# Edits to a minibinder against a Mumia DUF664 protein

The target was a DUF664 domain-containing protein from Mumia.

Target sequence: MSNDSAALDTLRAILLDQVDRIDDLVDDLTRDLPLPIGTYRPDGESNTVCWLVWHQARVLDDHGADLMGTLQAWTADSWYDELGLPFAKSATGYGQSPDEVATVVVSGEKLAGYHHDVTGRLRSFLHGVDVAGLRRIVDDRWDPPVTAAVRLVSMFDDSVQHLGQASYVRGLAERADLG

Starting binder sequence: SEKAEVAKLLVEIIKAFLSAKSSKERKKAMNILNKILKYYDDRKDESPEYKQILEMAEAVNKFLSHPMLYYFHE

A model of the two together, with the target as the first chain:
Amino acid sequence: MSNDSAALDTLRAILLDQVDRIDDLVDDLTRDLPLPIGTYRPDGESNTVCWLVWHQARVLDDHGADLMGTLQAWTADSWYDELGLPFAKSATGYGQSPDEVATVVVSGEKLAGYHHDVTGRLRSFLHGVDVAGLRRIVDDRWDPPVTAAVRLVSMFDDSVQHLGQASYVRGLAERADLG
Amino acid sequence: SEKAEVAKLLVEIIKAFLSAKSSKERKKAMNILNKILKYYDDRKDESPEYKQILEMAEAVNKFLSHPMLYYFHE
Repeated sequence: MSNDSAALDTLRAILLDQVDRIDDLVDDLTRDLPLPIGTYRPDGESNTVCWLVWHQARVLDDHGADLMGTLQAWTADSWYDELGLPFAKSATGYGQSPDEVATVVVSGEKLAGYHHDVTGRLRSFLHGVDVAGLRRIVDDRWDPPVTAAVRLVSMFDDSVQHLGQASYVRGLAERADLG
Repeated sequence: SEKAEVAKLLVEIIKAFLSAKSSKERKKAMNILNKILKYYDDRKDESPEYKQILEMAEAVNKFLSHPMLYYFHE
């Protein structure tokens, strides 16, 4: 077994571990999610659990599909139609107004279903990718240019940050419901 | 033409986004793009020109999605 093969196995395990943790966060947030909790806003400007979970999955899907050279789960598996959001099909959530955020009213089951479709595709990619695939330049507008590996880090970092925000706002919602 | 007018607006959105000094400024640029996307997505079947405009707006959305991953967290 070459040093390259062992290093690749370790890198793959690290990346898959991050996907596992993201899945766990989403599962915790969506399991039996009451809609009043999922749509709660501490003020008129805040993002909601529903929006944050959808948005991070949508971003993973958009960048993941580009990286993998595939169609997005959003369109290829009809999640756009299933979730029924009042946005353009291409919308990712970036720059949406508070009023647009508030329109994301989706059951935890559908949020988790979409998310798992996306991360299932990412897992399949990670199991098959080689060193050359991870080193491939996917965005040359930066110095240094962005590799597939760096893009995956950016995607997962974005997901974890949004899920952290979702966990925080859920705690606020649960405490407000008690008061 | 409407296509030419929207193309000019899309260029201004790109310039505003890339020159922005804050996430709030980038969000404002993206909000305008989201409105263009919605308007033409709703009307894409009304004429080939509207579909072409939507495709231009979608290309801009794709172009900006990579920088947004580094600058912008919602």

Binding was never measured; all structures and outcomes described here were computed.

Trial 1. Asparagine 31 to valine and leucine 37 to methionine in helix 2, with tyrosine 70 to histidine in helix 3, sharply reduced predicted binding relative to the starting design. Asn31 had hydrogen-bonded to the backbone of target Gly95, Leu37 had grazed target Ala88 and Ser90, and Tyr70 had rested against target Trp142 and Val146. The variant could not be placed reliably on the target, so its contacts offered no explanation. The starting design remained the current lead.

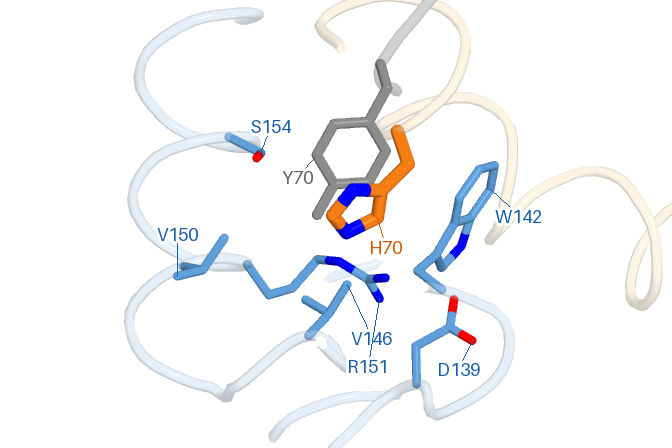
Tyrosine 70 to histidine near target Trp142 and Val146, with the old side chain gray, the new one orange and target residues blue. Throughout, dashed lines are the polar contacts of just the one model drawn; the text follows the consensus of the predictions, so the two can differ.

Trial 2. Leucine 69 to glutamate and phenylalanine 72 to methionine in helix 3, with glutamate 74 to glutamine in the terminal loop, left predicted binding essentially unchanged. Leu69 had nestled among target His63, Ser154, Met155 and Asp158, whereas the charged Glu69 only brushed target Ser154 and Gln161. Positions 72 and 74 lost their faint contacts. The binder shifted, bringing its Phe17 and Lys27 against target Tyr94, which may have compensated. The edits were not kept.

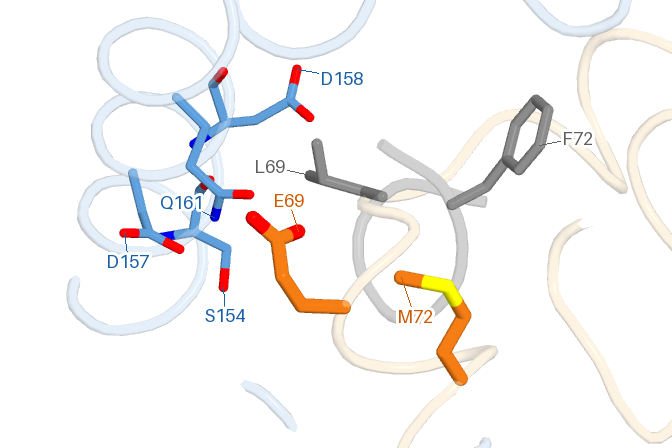
Leucine 69 to glutamate and phenylalanine 72 to methionine near target Ser154, Asp158 and Gln161, with the old binder laid onto the new pose.

Trial 3. Methionine 30 to glutamine and leucine 37 to aspartate in helix 2, with serine 65 to isoleucine and tyrosine 70 to phenylalanine in helix 3, lowered computed binding. Gln30 stayed against target Tyr94, and Asp37 gained a hydrogen bond to target Ser90. However, Ile65 lost the backbone hydrogen bond to target His63, and Phe70 kept target Val146 but not Trp142. Binder His66 also released target Arg151. These helix 3 losses plausibly outweighed the gain, and the variant was dropped.

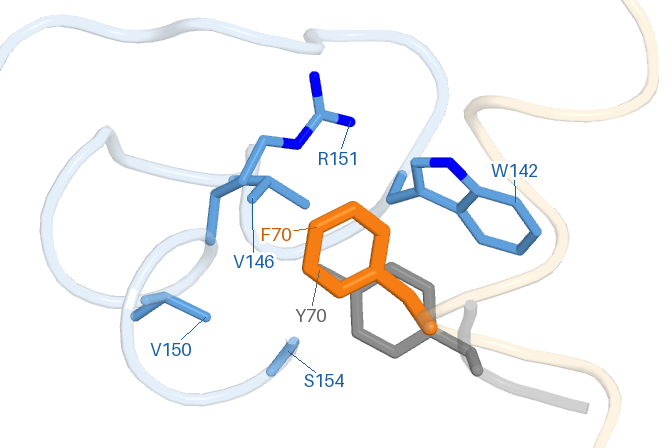
Tyrosine 70 to phenylalanine near target Trp142, Val146 and Val150.

Trial 4. Tyrosine 71 to lysine, in helix 3, made no appreciable difference to predicted binding. Both side chains lay against target Trp142, suggesting that the aliphatic stem of lysine could stand in for the ring. New contacts from binder Asn31 to target Glu100 and binder Tyr70 to target Val150 brought no evident benefit. The current lead was retained.

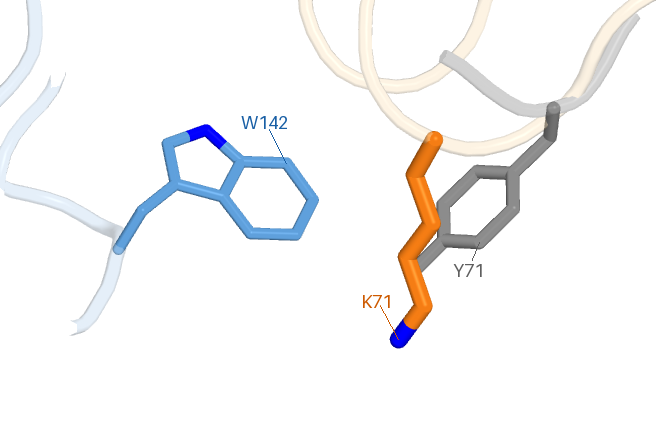
Tyrosine 71 to lysine beside target Trp142.

Trial 5. Asparagine 31 to serine, in helix 2, improved predicted binding. The shorter side chain gave up the hydrogen bond to the backbone of target Gly95, while binder Lys27 gained one to the backbone of target Gln96. Binder Phe63 reached target Trp142 but lost its backbone bond to target Arg141. A small polar residue may have let helix 2 settle against this target loop, although the mixed changes did not establish that. The variant became the current lead.

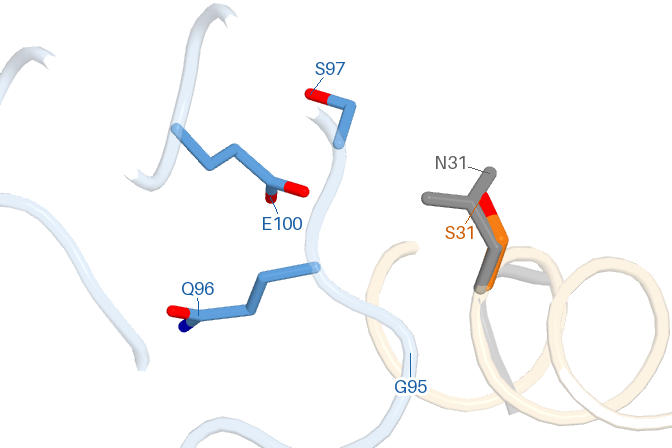
Asparagine 31 to serine beside target Gly95, Gln96 and Glu100.

Trial 6. Phenylalanine 63 to tyrosine, proline 67 to isoleucine and tyrosine 71 to lysine, all in helix 3, raised computed binding. Tyr63 stayed against target Arg141 while leaving Trp142. Ile67, like the proline, touched target Trp142, and Lys71 reached that ring where Tyr71 no longer did. Binder Ser65 gained contact with target Tyr94, and binder His66 hydrogen-bonded to target Asp66. Removing proline may have eased the local backbone, but the gain could not be assigned to one edit. All three were carried forward.

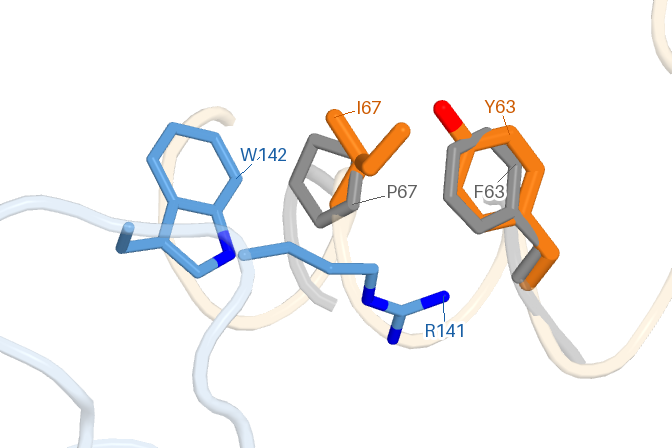
Phenylalanine 63 to tyrosine and proline 67 to isoleucine beside target Arg141 and Trp142.

Trial 7. Glutamate 58 to asparagine, histidine 66 to asparagine, leucine 69 to phenylalanine and tyrosine 70 to leucine, all in helix 3, reduced predicted binding. Asn58 hydrogen-bonded to target Ser90, and Phe69 extended its reach to target Val59 and Arg151. Asn66, however, made only glancing contacts, losing the bond to target Asp66, and Leu70 lost target Val146. Binder Tyr63 and Ile67 came away from target Arg141 and Trp142, respectively, so the larger ring at 69 may have displaced its neighbours. None was kept.

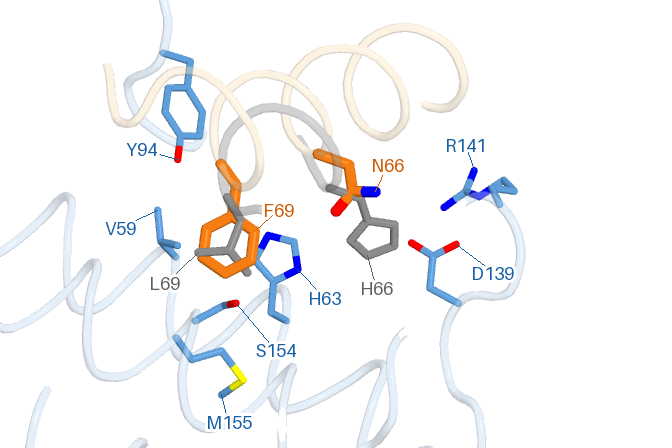
Leucine 69 to phenylalanine and histidine 66 to asparagine near target Val59, His63, Asp139 and Met155.

Trial 8. With lysine 27 to histidine and asparagine 34 to arginine in helix 2, and asparagine 61 to alanine and tyrosine 63 to leucine in helix 3, computed binding fell steeply. His27 and Leu63 still touched target Gly95 and Arg141, respectively, and Ala61 lost only a faint contact. Arg34 exchanged a hydrogen bond to the backbone of target Tyr94 for one to Gly95 and a salt bridge with target Glu100. Binder Lys38 and Asp41 lost contacts with target Phe87 and Lys89, suggesting that helix 2 sat less well. The edits were discarded.

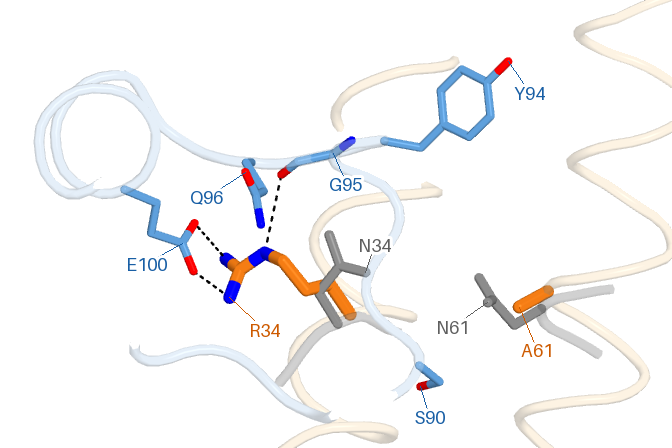
Asparagine 34 to arginine and asparagine 61 to alanine near target Ser90, Tyr94, Gly95 and Glu100.

Trial 9. Tyrosine 50 to asparagine, in helix 3, left predicted binding about the same. Neither side chain made lasting contact with the target, consistent with a position outside the interface. The edit was not adopted.

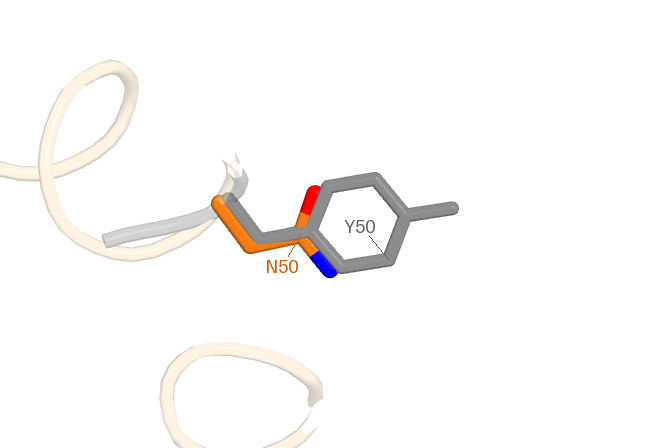
Tyrosine 50 to asparagine, with no target residue close enough to be drawn.

Trial 10. Lysine 44 to alanine in helix 2, with proline 48 to glutamate, tyrosine 50 to asparagine and histidine 66 to aspartate in helix 3, improved predicted binding. Only position 66 touched the target. Histidine had lain against target His63 and Arg151 and bonded to target Asp66; aspartate hydrogen-bonded to that His63 and formed a salt bridge with Arg151, despite nearby target Asp66 and Asp139. Binder Asp41 gained a salt bridge with target Lys89, and binder Lys62 switched from target Asp62 to target Asp66. Charge pairing was a likely contributor, though the edit at 66 was not isolated. This variant became the current lead.

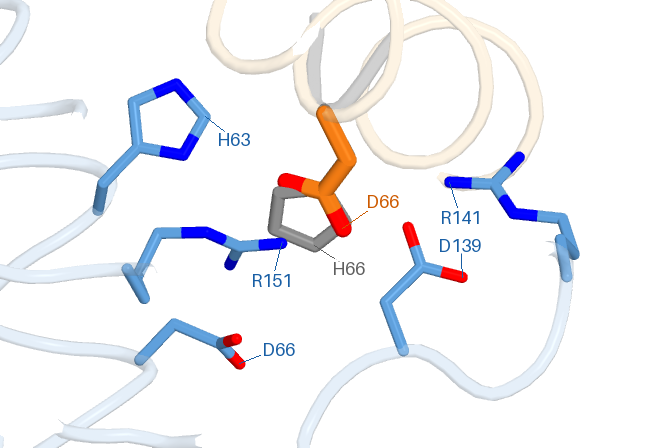
Histidine 66 to aspartate among target His63, Asp66, Asp139, Arg141 and Arg151.

Trial 11. Aspartate 41 to valine in helix 2, with tyrosine 63 to glutamate, tyrosine 70 to leucine and lysine 71 to serine in helix 3, greatly reduced predicted binding. Val41 kept target Ala88 but lost its hydrogen bond and salt bridge to target Lys89. Glu63 paired with target Arg141 in place of the earlier ring contact and backbone bond. Leu70 held the tyrosine's contacts, but Ser71 fell short of target Trp142, and binder Asp66 lost its bridge to target Arg151. Weakening both helices probably explained the drop, and the current lead stood.

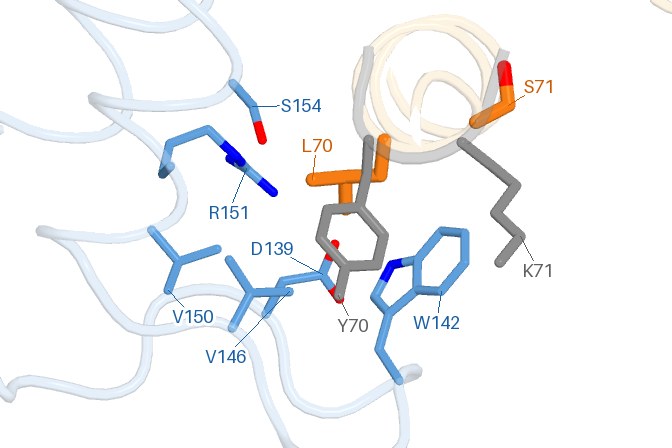
Tyrosine 70 to leucine and lysine 71 to serine near target Trp142 and Val146.

Trial 12. Aspartate 66 to glutamate and tyrosine 70 to methionine in helix 3, with histidine 73 to asparagine in the terminal loop, left computed binding roughly level. Glu66 lost the hydrogen bond to target His63 but bridged both target Arg141 and Arg151. Met70 preserved contact with target Trp142 and Val146, and Asn73 gained a hydrogen bond to target Asp158. Retaining an acid at 66 and a hydrophobic side chain at 70 apparently sufficed. The edits were not carried forward.

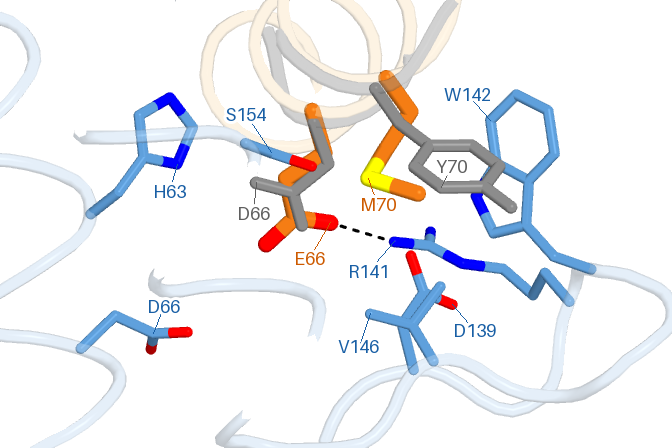
Aspartate 66 to glutamate and tyrosine 70 to methionine near target His63, Arg141, Trp142 and Val146.

Trial 13. Serine 31 to asparagine and aspartate 41 to glutamate in helix 2, with tyrosine 63 to phenylalanine and lysine 71 to proline in helix 3, sent computed binding far down. Asn31 restored the bond to target Gly95 but reversed an edit that had been favourable alone. Glu41 bonded to the backbone of target Lys89 and Ser90 yet lost the salt bridge. Phe63 lost the backbone bond to target Arg141, and Pro71 left target Trp142, possibly also distorting the helix end. The variant was set aside.

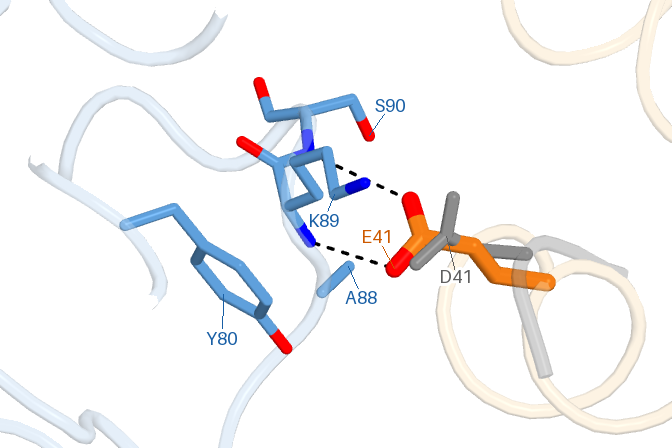
Aspartate 41 to glutamate beside target Ala88, Lys89 and Ser90.

Trial 14. Tyrosine 63 to phenylalanine, serine 65 to asparagine and isoleucine 67 to proline in helix 3, with glutamate 74 to aspartate in the terminal loop, strongly reduced predicted binding. The binder shifted, and Pro67 faced target His63, Arg151 and Ser154 instead of Arg141 and Trp142. Asn65 gained hydrogen bonds to target His63 and Thr92, and Asp74 remained peripheral. Phe63 lost the backbone bond to target Arg141, while the salt bridges from binder Asp41 and Lys62 to target Lys89 and Asp66 broke. The new arrangement appeared to be a poorer fit and was not kept.

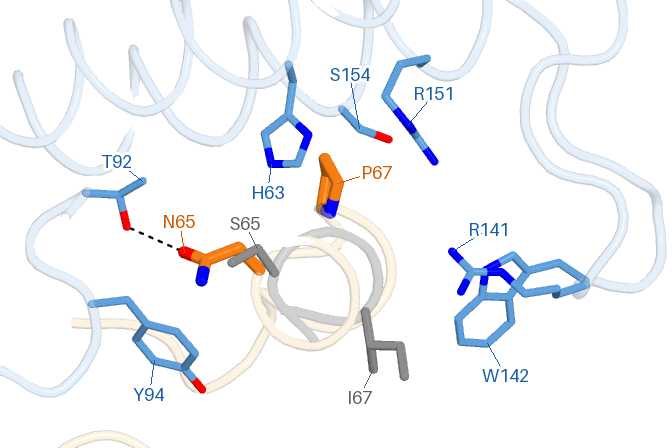
Serine 65 to asparagine and isoleucine 67 to proline near target His63, Thr92, Tyr94, Trp142 and Arg151.

Trial 15. Lysine 27 to glutamate and aspartate 41 to tyrosine in helix 2, with glutamate 74 to glutamine in the terminal loop, lowered predicted binding. Glu27 lost the hydrogen bond to the backbone of target Gln96, which its carboxylate may have been unable to donate. Tyr41 hydrogen-bonded to target Tyr80 but gave up its polar links to target Lys89. Gln74 changed little, and binder Asp66 lost its bridge to target Arg151. The current lead was retained.

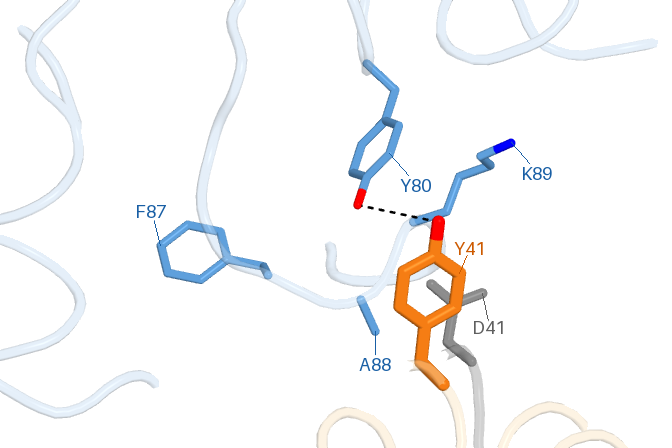
Aspartate 41 to tyrosine near target Tyr80, Ala88 and Lys89.

Trial 16. Glutamate 74 to aspartate, in the terminal loop, had no clear effect on predicted binding. Where glutamate had only skimmed the surface, Asp74 hydrogen-bonded to target His55 and His162 and lay against target Tyr94. It also approached target Asp158, and that repulsion may have cancelled the gain. The edit was not adopted.

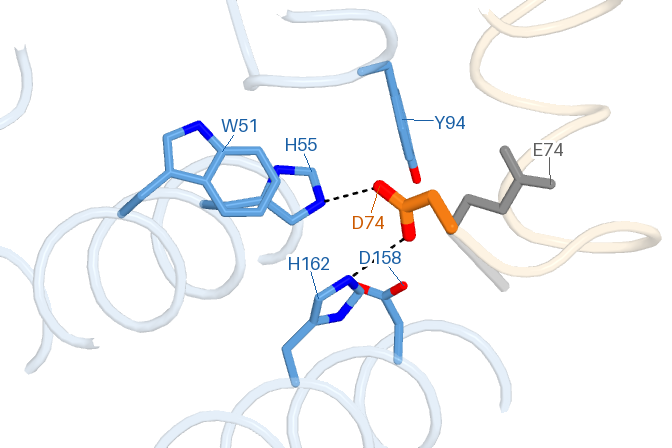
Glutamate 74 to aspartate among target His55, Tyr94, Asp158 and His162.

Trial 17. Aspartate 41 to tyrosine in helix 2, with lysine 62 to alanine, isoleucine 67 to leucine and tyrosine 70 to phenylalanine in helix 3, cut computed binding sharply. Tyr41 again traded its bonds to target Lys89 for one to Tyr80, and Ala62 lost the salt bridge with target Asp66. Leu67 and binder Tyr63 left target Arg141, while Phe70 moved from target Trp142 and Val146 to His63, Arg151 and Ser154. Lost charge pairs and rearranged packing probably both contributed. None was kept.

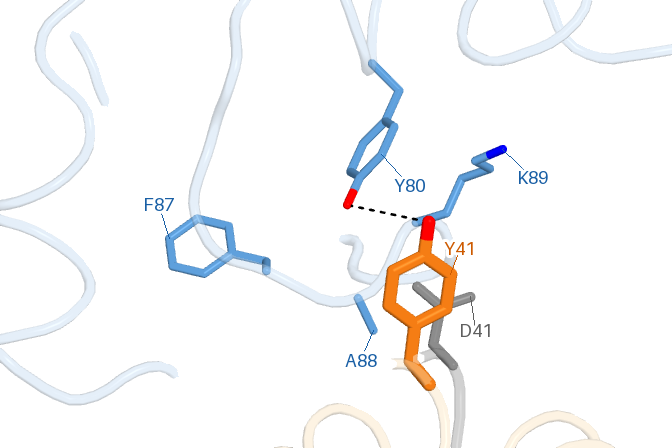
Aspartate 41 to tyrosine beside target Tyr80, Phe87 and Lys89.

Trial 18. Glutamate 58 to histidine and lysine 71 to phenylalanine in helix 3, with histidine 73 to threonine in the terminal loop, reduced predicted binding by a wide margin. His58 remained marginal to target Ser90, Phe71 stayed against target Trp142, and Thr73 gained a hydrogen bond to target Gln161. Binder Asp41 lost its salt bridge with target Lys89, and binder Tyr63 its backbone bond to target Arg141, but the contacts did not readily explain so large a drop. The variant was discarded.

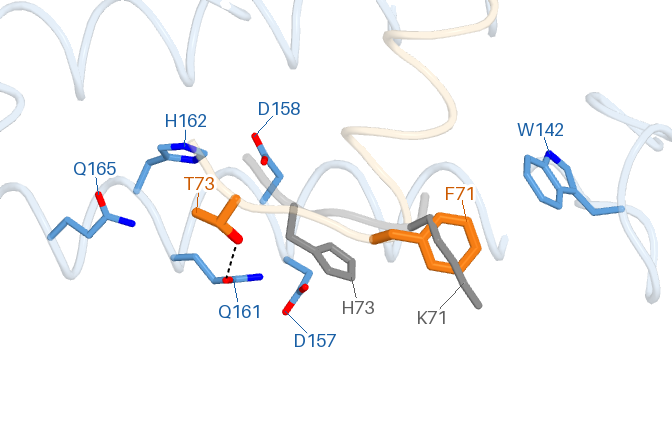
Histidine 73 to threonine and lysine 71 to phenylalanine near target Trp142, Asp158 and Gln161.

The best design overall came from trial 10 and combined its edits with those of trials 5 and 6. Its predicted binding was greatly improved over the start, and its interface was modelled with confidence.

Final binder sequence: SEKAEVAKLLVEIIKAFLSAKSSKERKKAMSILNKILKYYDDRADESEENKQILEMAEAVNKYLSDIMLYKFHE

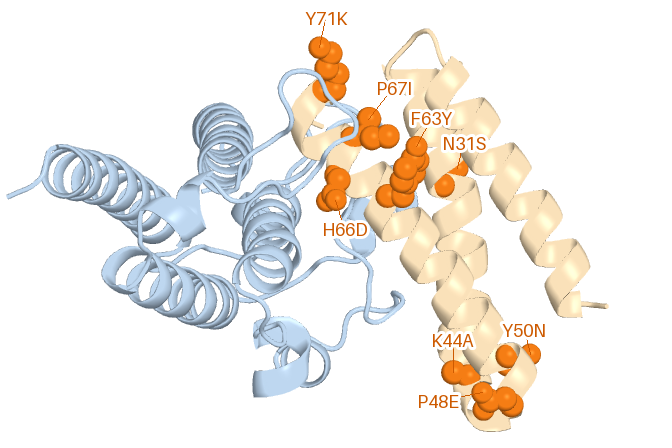
The whole final complex, with the target pale blue, the binder pale orange and side chains that differ from the start as orange spheres.

The predictions favoured a binder that engaged the target through both helices 2 and 3. Along the target loop from Phe87 to Gln96, binder Lys27 and Asn34 supplied hydrogen bonds to the backbone, Met30 and Lys38 lay against target Tyr94 and Phe87, and a small serine was preferred over asparagine at 31. Binder Asp41 paired with target Lys89; valine, glutamate and tyrosine there all lost the salt bridge and appeared only in variants with reduced predicted binding.

In helix 3, the predictions favoured an acid at 66 facing target Arg151 and a lysine at 62 facing target Asp66. Binder Tyr63, Ile67, Tyr70 and Lys71 covered the target patch of Arg141, Trp142 and Val146 with rings and aliphatic chains, and methionine was tolerated at 70. Binder Ser65 and Met68 met target Tyr94, while Leu69 sat against target His63 and Met155, although a variant with glutamate at 69 held level in a shifted pose.

Replacing Tyr63, placing proline at 67 or 71, and removing these charge pairs were expected to hurt, with the caveat that each was tried only alongside other edits. Extra hydrogen bonds from the terminal loop brought no predicted gain.